User: The target is a bacterial cytoplasmic protein: MEPHDICFGLNRQTDEESLAAFLRLFSQPRLLETLIPRLSEEEIHRLVETLTGLMRTHLKEAEYHELFLGDSEHHHH
The starting binder is an antibody Fv: VH: QVQLVQSGAEVKKPGASVKVSCKASGFTIGFYRDHWVRQAPGQRLEWMGWISSNDDETIYDAKFQGRVTITRDTSASTAYMELSSLRSEDTAVYYCARQEQYRPQKVVWGQGTLVTVSS VL: DIVMTQSPDSLAVSLGERATINCKSSQSLLRSSNKLNALAWYQQKPGQPPKLLIYWASHRLSGVPDRFSGSGSGTDFTLTISSLQAEDVAVYYCKQFYSKHTFGGGTKVEIK

Co-folded model of the target and the binder:
Amino acid sequence: MEPHDICFGLNRQTDEESLAAFLRLFSQPRLLETLIPRLSEEEIHRLVETLTGLMRTHLKEAEYHELFLGDSEHHHH
Amino acid sequence: QVQLVQSGAEVKKPGASVKVSCKASGFTIGFYRDHWVRQAPGQRLEWMGWISSNDDETIYDAKFQGRVTITRDTSASTAYMELSSLRSEDTAVYYCARQEQYRPQKVVWGQGTLVTVSS
Amino acid sequence: DIVMTQSPDSLAVSLGERATINCKSSQSLLRSSNKLNALAWYQQKPGQPPKLLIYWASHRLSGVPDRFSGSGSGTDFTLTISSLQAEDVAVYYCKQFYSKHTFGGGTKVEIK
Repeated sequence: MEPHDICFGLNRQTDEESLAAFLRLFSQPRLLETLIPRLSEEEIHRLVETLTGLMRTHLKEAEYHELFLGDSEHHHH
Repeated sequence: QVQLVQSGAEVKKPGASVKVSCKASGFTIGFYRDHWVRQAPGQRLEWMGWISSNDDETIYDAKFQGRVTITRDTSASTAYMELSSLRSEDTAVYYCARQEQYRPQKVVWGQGTLVTVSS
Repeated sequence: DIVMTQSPDSLAVSLGERATINCKSSQSLLRSSNKLNALAWYQQKPGQPPKLLIYWASHRLSGVPDRFSGSGSGTDFTLTISSLQAEDVAVYYCKQFYSKHTFGGGTKVEIK
């Protein structure tokens, strides 16, 4: 999806594709290095709570370790 | 919800310029574009252009390119549309509209500003 | 530039009957990246700014009555009012937003 075609609130498929594209843009290293130091403590905590809450709700423990931590071969952490 | 309040009616002579203001009363979270649209009496709506909140980039319809200038004053929460070299055909109601960039169905309109061009 | 042609120019419909408004673009409005048509429908009553009814050709905004529906793809689009009400007397405009923005000529809907 092109950045200019990101659109929310229309239908499920477009929202999903738009969110994936939006998160890829948001995660660019130069953006994060610039933005994060400007966030308040409250903004940082709220974002972490939202993101971790989504993973806790929708991922199995093994998926969290493999996909987020990159640790699919360790079963004793 | 943001509200857009436009400046009052204006009467101008041919060859003059007009600058219409559009003040936002409230805060818009995120990025948006402020559009300008006009309507001559009994005629269709005409899109004139927009200005982007993120970099002040402007895009104009070819019909108005060279005569229209859209600007923003962020500190005053106000957008402006200036139309130069006025003709009688420019007599119209001029509207501003704010549209969110990532939720573009979210749009709010100003009340309109009548501009009358007469000799 | 994209030309938008709207028909009919005016339409008289009995209360409770169906009103059908057509809009044709000079080129396809389908965006390949999201598979959506860059076409909106507006309602305008005298002395008021336009009101957005339908976005991306078929997506009705919250608060817009179910009797309004949009359809079509590519170059041919339709706004349908399934059972005309008195408050639906207005001028209706399509608008393309594929490249810049362009309104159609409008369709005045009246009660017969």
Where do they meet?

Expert: The site centers on a target loop containing I6, C7, F8 and L10, with D5 and F22 in nearby helices. CDR-H3 lies against I6, C7, F8 and F22, while the light chain covers D5, C7 and L10. Binder residues carry H: or L: for the heavy or light chain, numbered sequentially along each; target residues have no prefix. None of these binders has been made or tested, so all structures and outcomes are computed.

User: Would L:S33->L + L:N34->D bind better or worse than the start?

Expert: Far worse, by prediction. In CDR-L1, L:S33 hydrogen-bonds to target D5, and L:N34 grazes M1 and D5. The candidate has no reliable pose, but leucine cannot keep that bond, and aspartate may repel D5. The start remains the parent, the design that further edits build on.

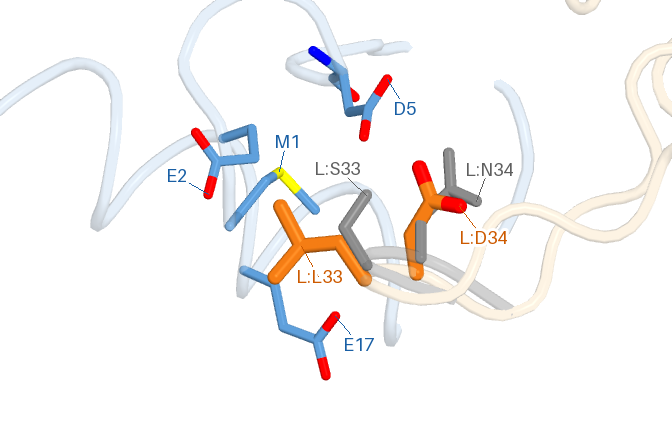
L:S33->L + L:N34->D is overlaid on the parent's pose near target M1, E2, D5 and E17, with old side chains gray, new ones orange and target residues blue. In every panel, a dashed line is a polar contact in that particular model; a bond that most other predictions lack is treated as absent in the text.

User: Is L:S33->K + L:H59->L better, worse or a tie?

Expert: A predicted tie, so the parent stays. Lysine trades the hydrogen bond to target D5 for packing and a salt bridge with E2, perhaps an even exchange. In CDR-L2, leucine rests against target L10 as histidine does.

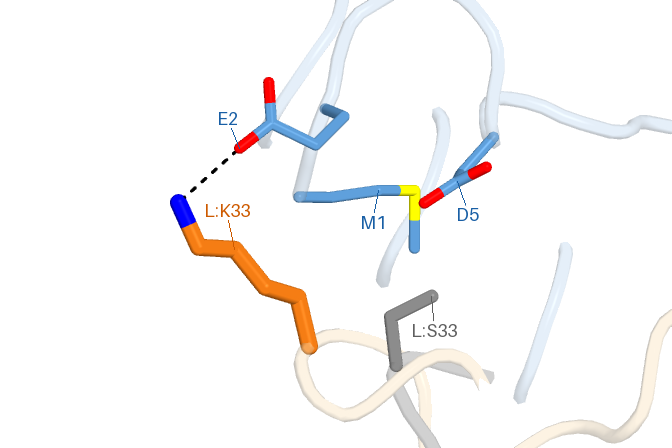
L:S33->K is shown with target M1, E2 and D5.

User: Would you expect H:P104->N + L:R31->D to help engagement?

Expert: No, it is expected to hinder it, and the parent stays. H:P104 packs against target C7, and L:R31 forms a salt bridge with D5. The candidate's placement is uncertain; losing proline may loosen CDR-H3, and the charge reversal would put two acids together.

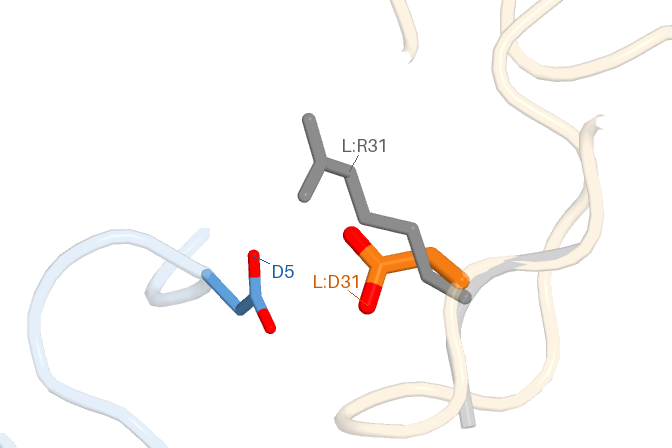
L:R31->D is overlaid on the parent's pose beside target D5.

User: Suppose H:Q105->I + L:W56->R were present. Would the binder be poorer?

Expert: No, it is predicted to be better, and becomes the parent. H:I105 gives up glutamine's hydrogen bond to the target F8 backbone and packs against G9 and L10. L:R56 gives up tryptophan's packing on C7 and L10 and hydrogen-bonds to the D5 backbone. Framework residue L:Y55 now covers C7 and L10, and L:N34 gains a hydrogen bond to D5. Nonpolar contact around L10 and a positive charge near D5 plausibly suit the site, though neither edit can be credited alone.

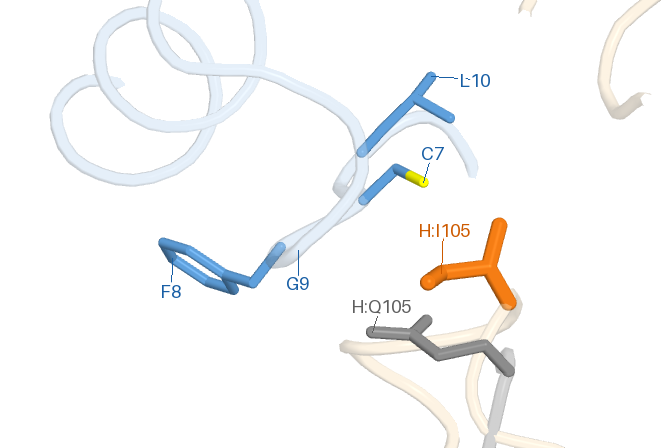
H:Q105->I is shown with target C7, F8, G9 and L10.

User: Would H:R103->E + H:P104->S bind better or worse than this parent?

Expert: Far worse in the prediction, so both edits are dropped. In the parent, H:R103 lies against target F8 and H:P104 against C7. No dependable pose emerges. Glutamate may be a poor partner for the aromatic ring, and serine may leave the loop too flexible.

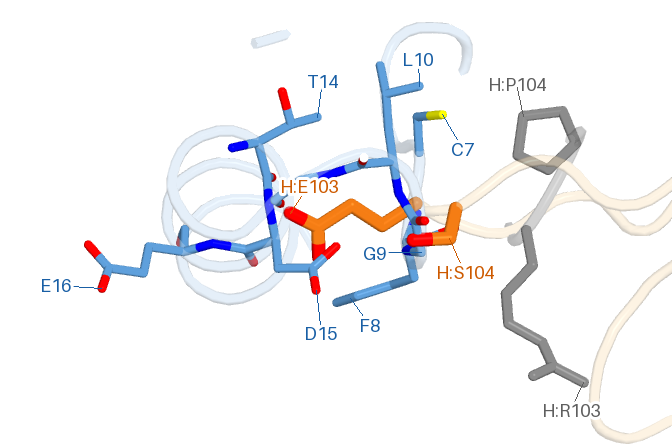
H:R103->E + H:P104->S is overlaid on the parent's pose near target C7 through N11 and T14 through E16.

User: How would you tag H:N54->D: better, worse or tie?

Expert: Tie, as computed, and the parent stays. This CDR-H2 position makes no lasting target contact with either side chain, which probably explains why the added charge matters little.

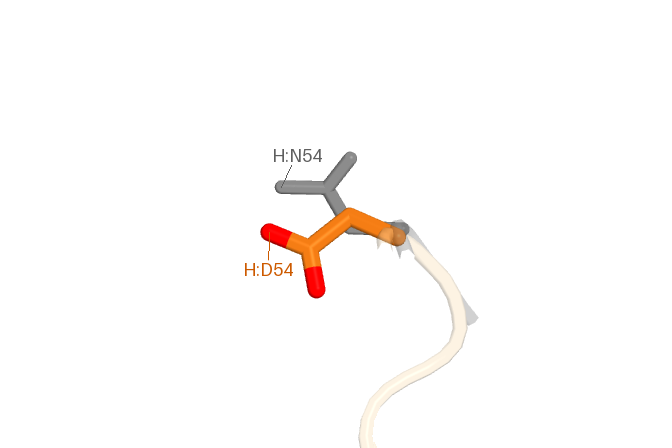
H:N54->D is shown with no target residue close enough to draw.

User: Should H:R103->L + L:S33->N help the binder engage?

Expert: No, predicted binding is far worse, so neither is kept. The parent's arginine packs against target F8 and its serine bonds to D5. Leucine could in principle still pack and asparagine still bond, so without a trustworthy pose the contacts do not explain the loss.

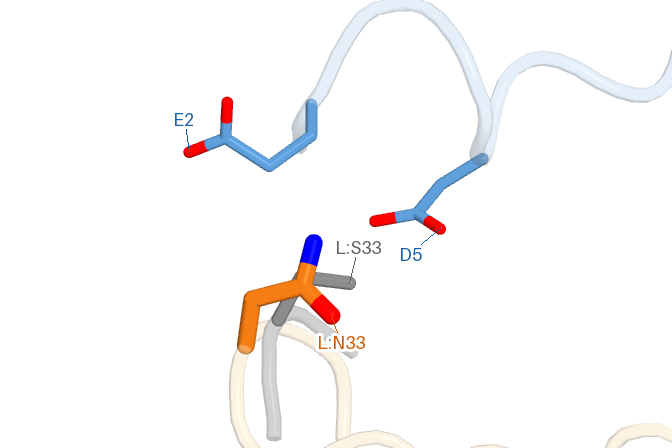
L:S33->N is overlaid on the parent's pose near target E2 and D5.

User: With H:Y102->W + L:N34->S, would it become a poorer binder?

Expert: No, it is modelled as about equally good, and the parent stays. Tryptophan keeps tyrosine's packing against target I6, F8 and F22 and the backbone-to-backbone hydrogen bond with F8, suggesting that this hydrophobic patch accepts another large ring. L:S34 still bonds to D5. L:S33 loses its bond to D5, while L:L36 and L:R56 gain packing there.

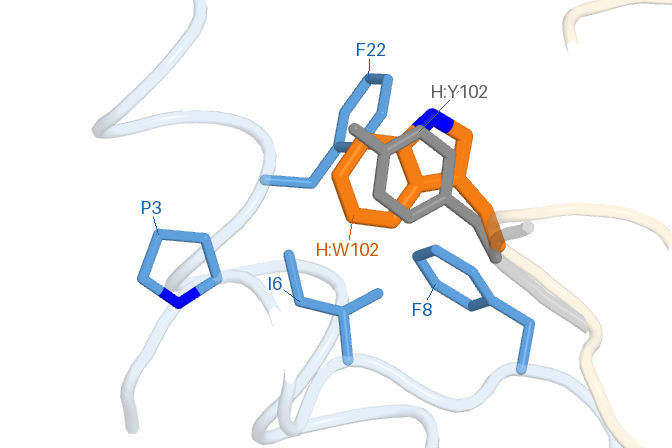
H:Y102->W is shown with target P3, I6, F8 and F22.

User: Does H:Y102->P + L:Y55->R bind better or worse than the parent?

Expert: Far worse, by prediction, and it is set aside. The candidate cannot be placed reliably. Proline removes the aromatic ring covering target I6, F8 and F22, and may disrupt the backbone pairing with F8. Arginine puts a charge where L:Y55 meets C7 and L10. Either could be responsible.

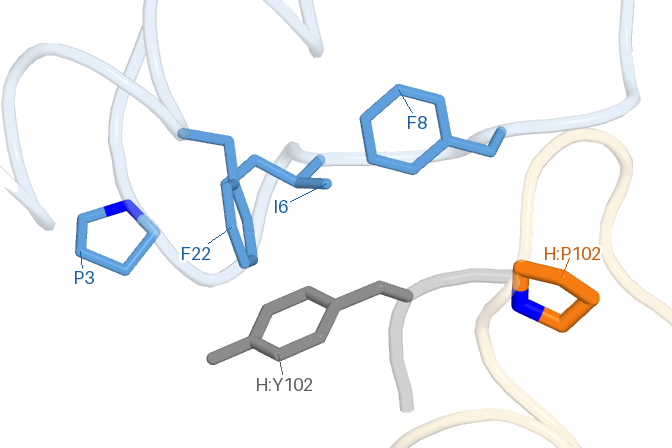
H:Y102->P is overlaid on the parent's pose near target P3, I6, F8 and F22.

User: Better, worse or tie for H:P104->Y + L:R31->G?

Expert: Worse, by a large predicted margin, so the parent stays. H:P104 sits against target C7, whereas L:R31 now only brushes D5. With no clear pose, possible causes are that tyrosine crowds the target loop or that glycine loosens CDR-L1.

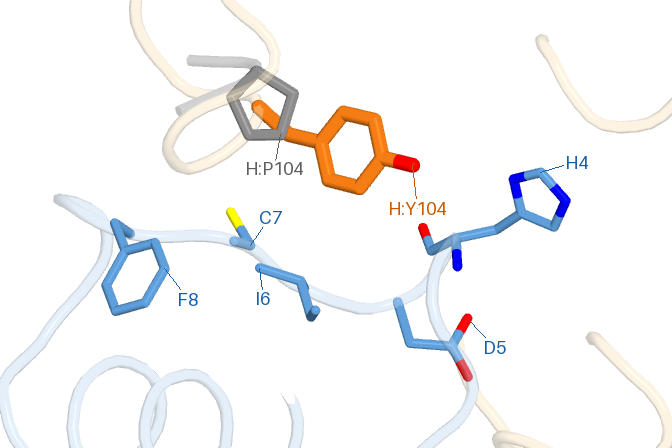
H:P104->Y is overlaid on the parent's pose near target H4 through F8.

User: Would you expect L:H59->N to help?

Expert: Yes, it is predicted to help, and this candidate becomes the parent. Asparagine keeps histidine's contact with target L10 and adds a hydrogen bond to N11, although L:S33 loses its bond to D5. The gain belongs to this lone edit, probably because the amide suits the polar N11.

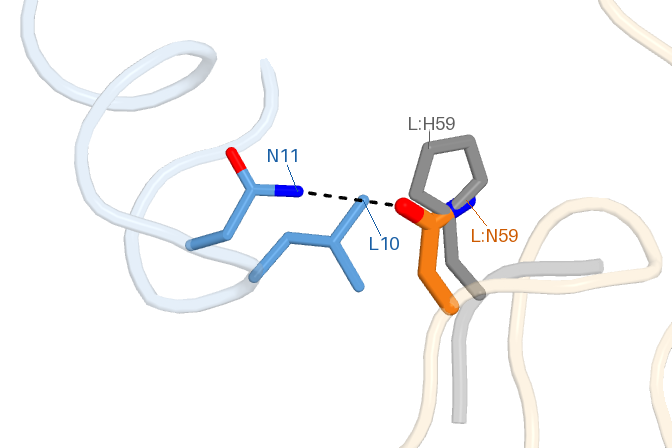
L:H59->N is shown with target L10 and N11.

User: Suppose H:R103->Y + L:N34->S were added. Would binding suffer?

Expert: No, computed binding improves, and both edits enter the parent. Tyrosine packs against target F8 as arginine does, and its ring may be the better match. L:S34 only skims D5, losing asparagine's hydrogen bond, while L:L36 gains packing there. The serine edit also appears in an earlier tie, which points toward tyrosine without isolating it.

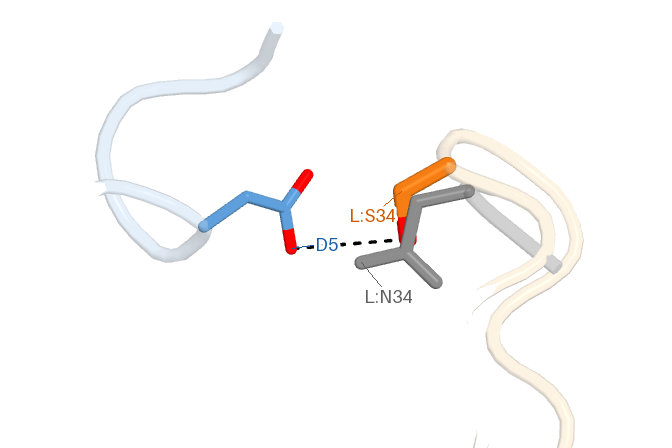
L:N34->S is shown beside target D5.

User: Would H:I105->V bind better or worse?

Expert: Neither; it is predicted to be about the same, and isoleucine stays. Valine also packs against target G9 and L10, so isoleucine's extra carbon seems dispensable.

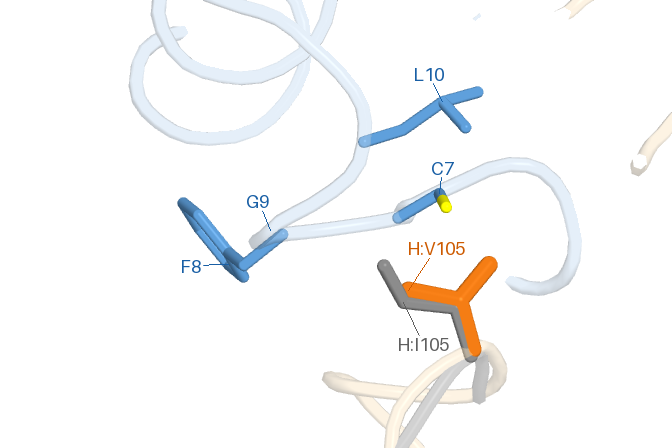
H:I105->V is shown with target C7, F8, G9 and L10.

User: Which tag fits H:Y102->D + L:S34->R: better, worse or tie?

Expert: Worse, and greatly so in the prediction; the parent stays. No convincing pose forms. Aspartate would put a small, charged group against target I6, F8 and F22, which is probably costly. Arginine replaces a serine that hardly reaches D5, and its share cannot be separated.

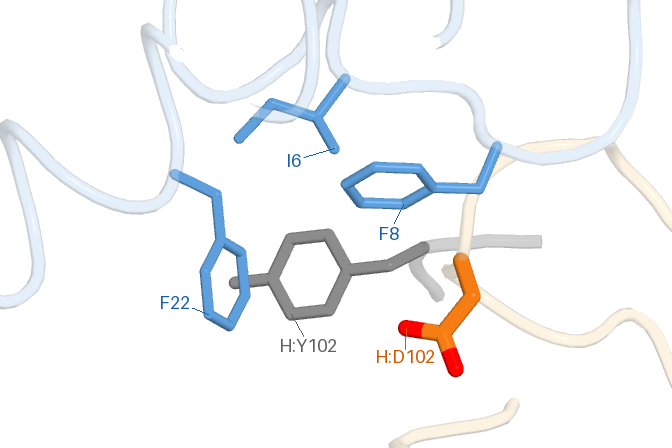
H:Y102->D is overlaid on the parent's pose near target I6, F8 and F22.

User: Would H:Y102->H help engagement?

Expert: No, it is expected to hinder it severely, and is not kept. The parent's tyrosine covers target I6, F8 and F22 and pairs with the F8 backbone, while the candidate has no settled pose. Histidine is aromatic, but seems too small or too polar for this patch.

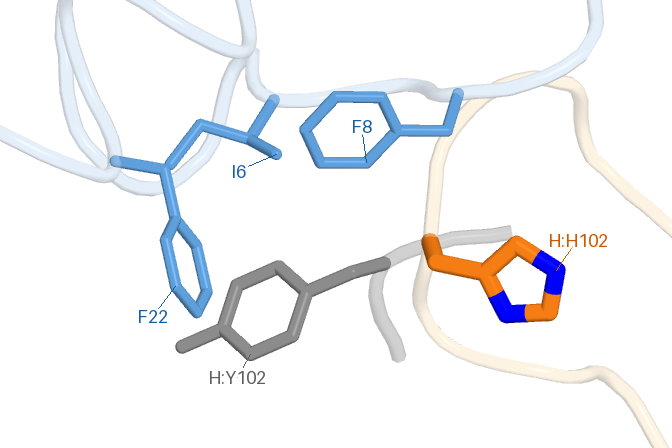
H:Y102->H is overlaid on the parent's pose beside target I6, F8 and F22.

User: Which design comes out best, and what does this target want?

Expert: The best carries H:R103->Y + H:Q105->I + L:N34->S + L:W56->R + L:H59->N. It is predicted to bind far better than the start, with a confidently modelled interface.

Its sequence is: VH: QVQLVQSGAEVKKPGASVKVSCKASGFTIGFYRDHWVRQAPGQRLEWMGWISSNDDETIYDAKFQGRVTITRDTSASTAYMELSSLRSEDTAVYYCARQEQYYPIKVVWGQGTLVTVSS VL: DIVMTQSPDSLAVSLGERATINCKSSQSLLRSSSKLNALAWYQQKPGQPPKLLIYRASNRLSGVPDRFSGSGSGTDFTLTISSLQAEDVAVYYCKQFYSKHTFGGGTKVEIK

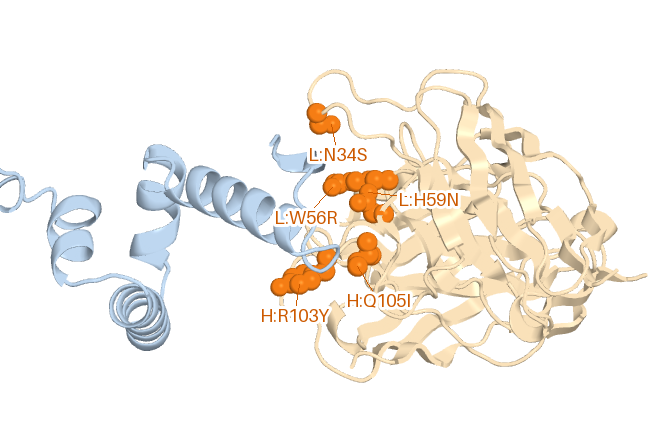
The whole final complex shows the target in pale blue, the binder in pale orange and side chains that differ from the start as orange spheres.

The predictions favor a largely hydrophobic CDR-H3 along the target loop. H:102 needs a large aromatic, tyrosine or tryptophan, against I6, F8 and F22, with its backbone bonded to F8. The favored arrangement continues with tyrosine at H:103 against F8, proline at H:104 against C7, and isoleucine or valine at H:105 against G9 and L10.

On the light chain, they favor L:Y55 over target C7 and L10, L:R56 and L:L36 at D5, and asparagine at L:59 to reach N11. Hydrogen bonds from L:33 and L:34 to D5 appear dispensable.

They argue against histidine at H:102 and, from paired edits only, against proline or aspartate there, replacing H:P104, or placing acidic side chains beside target D5.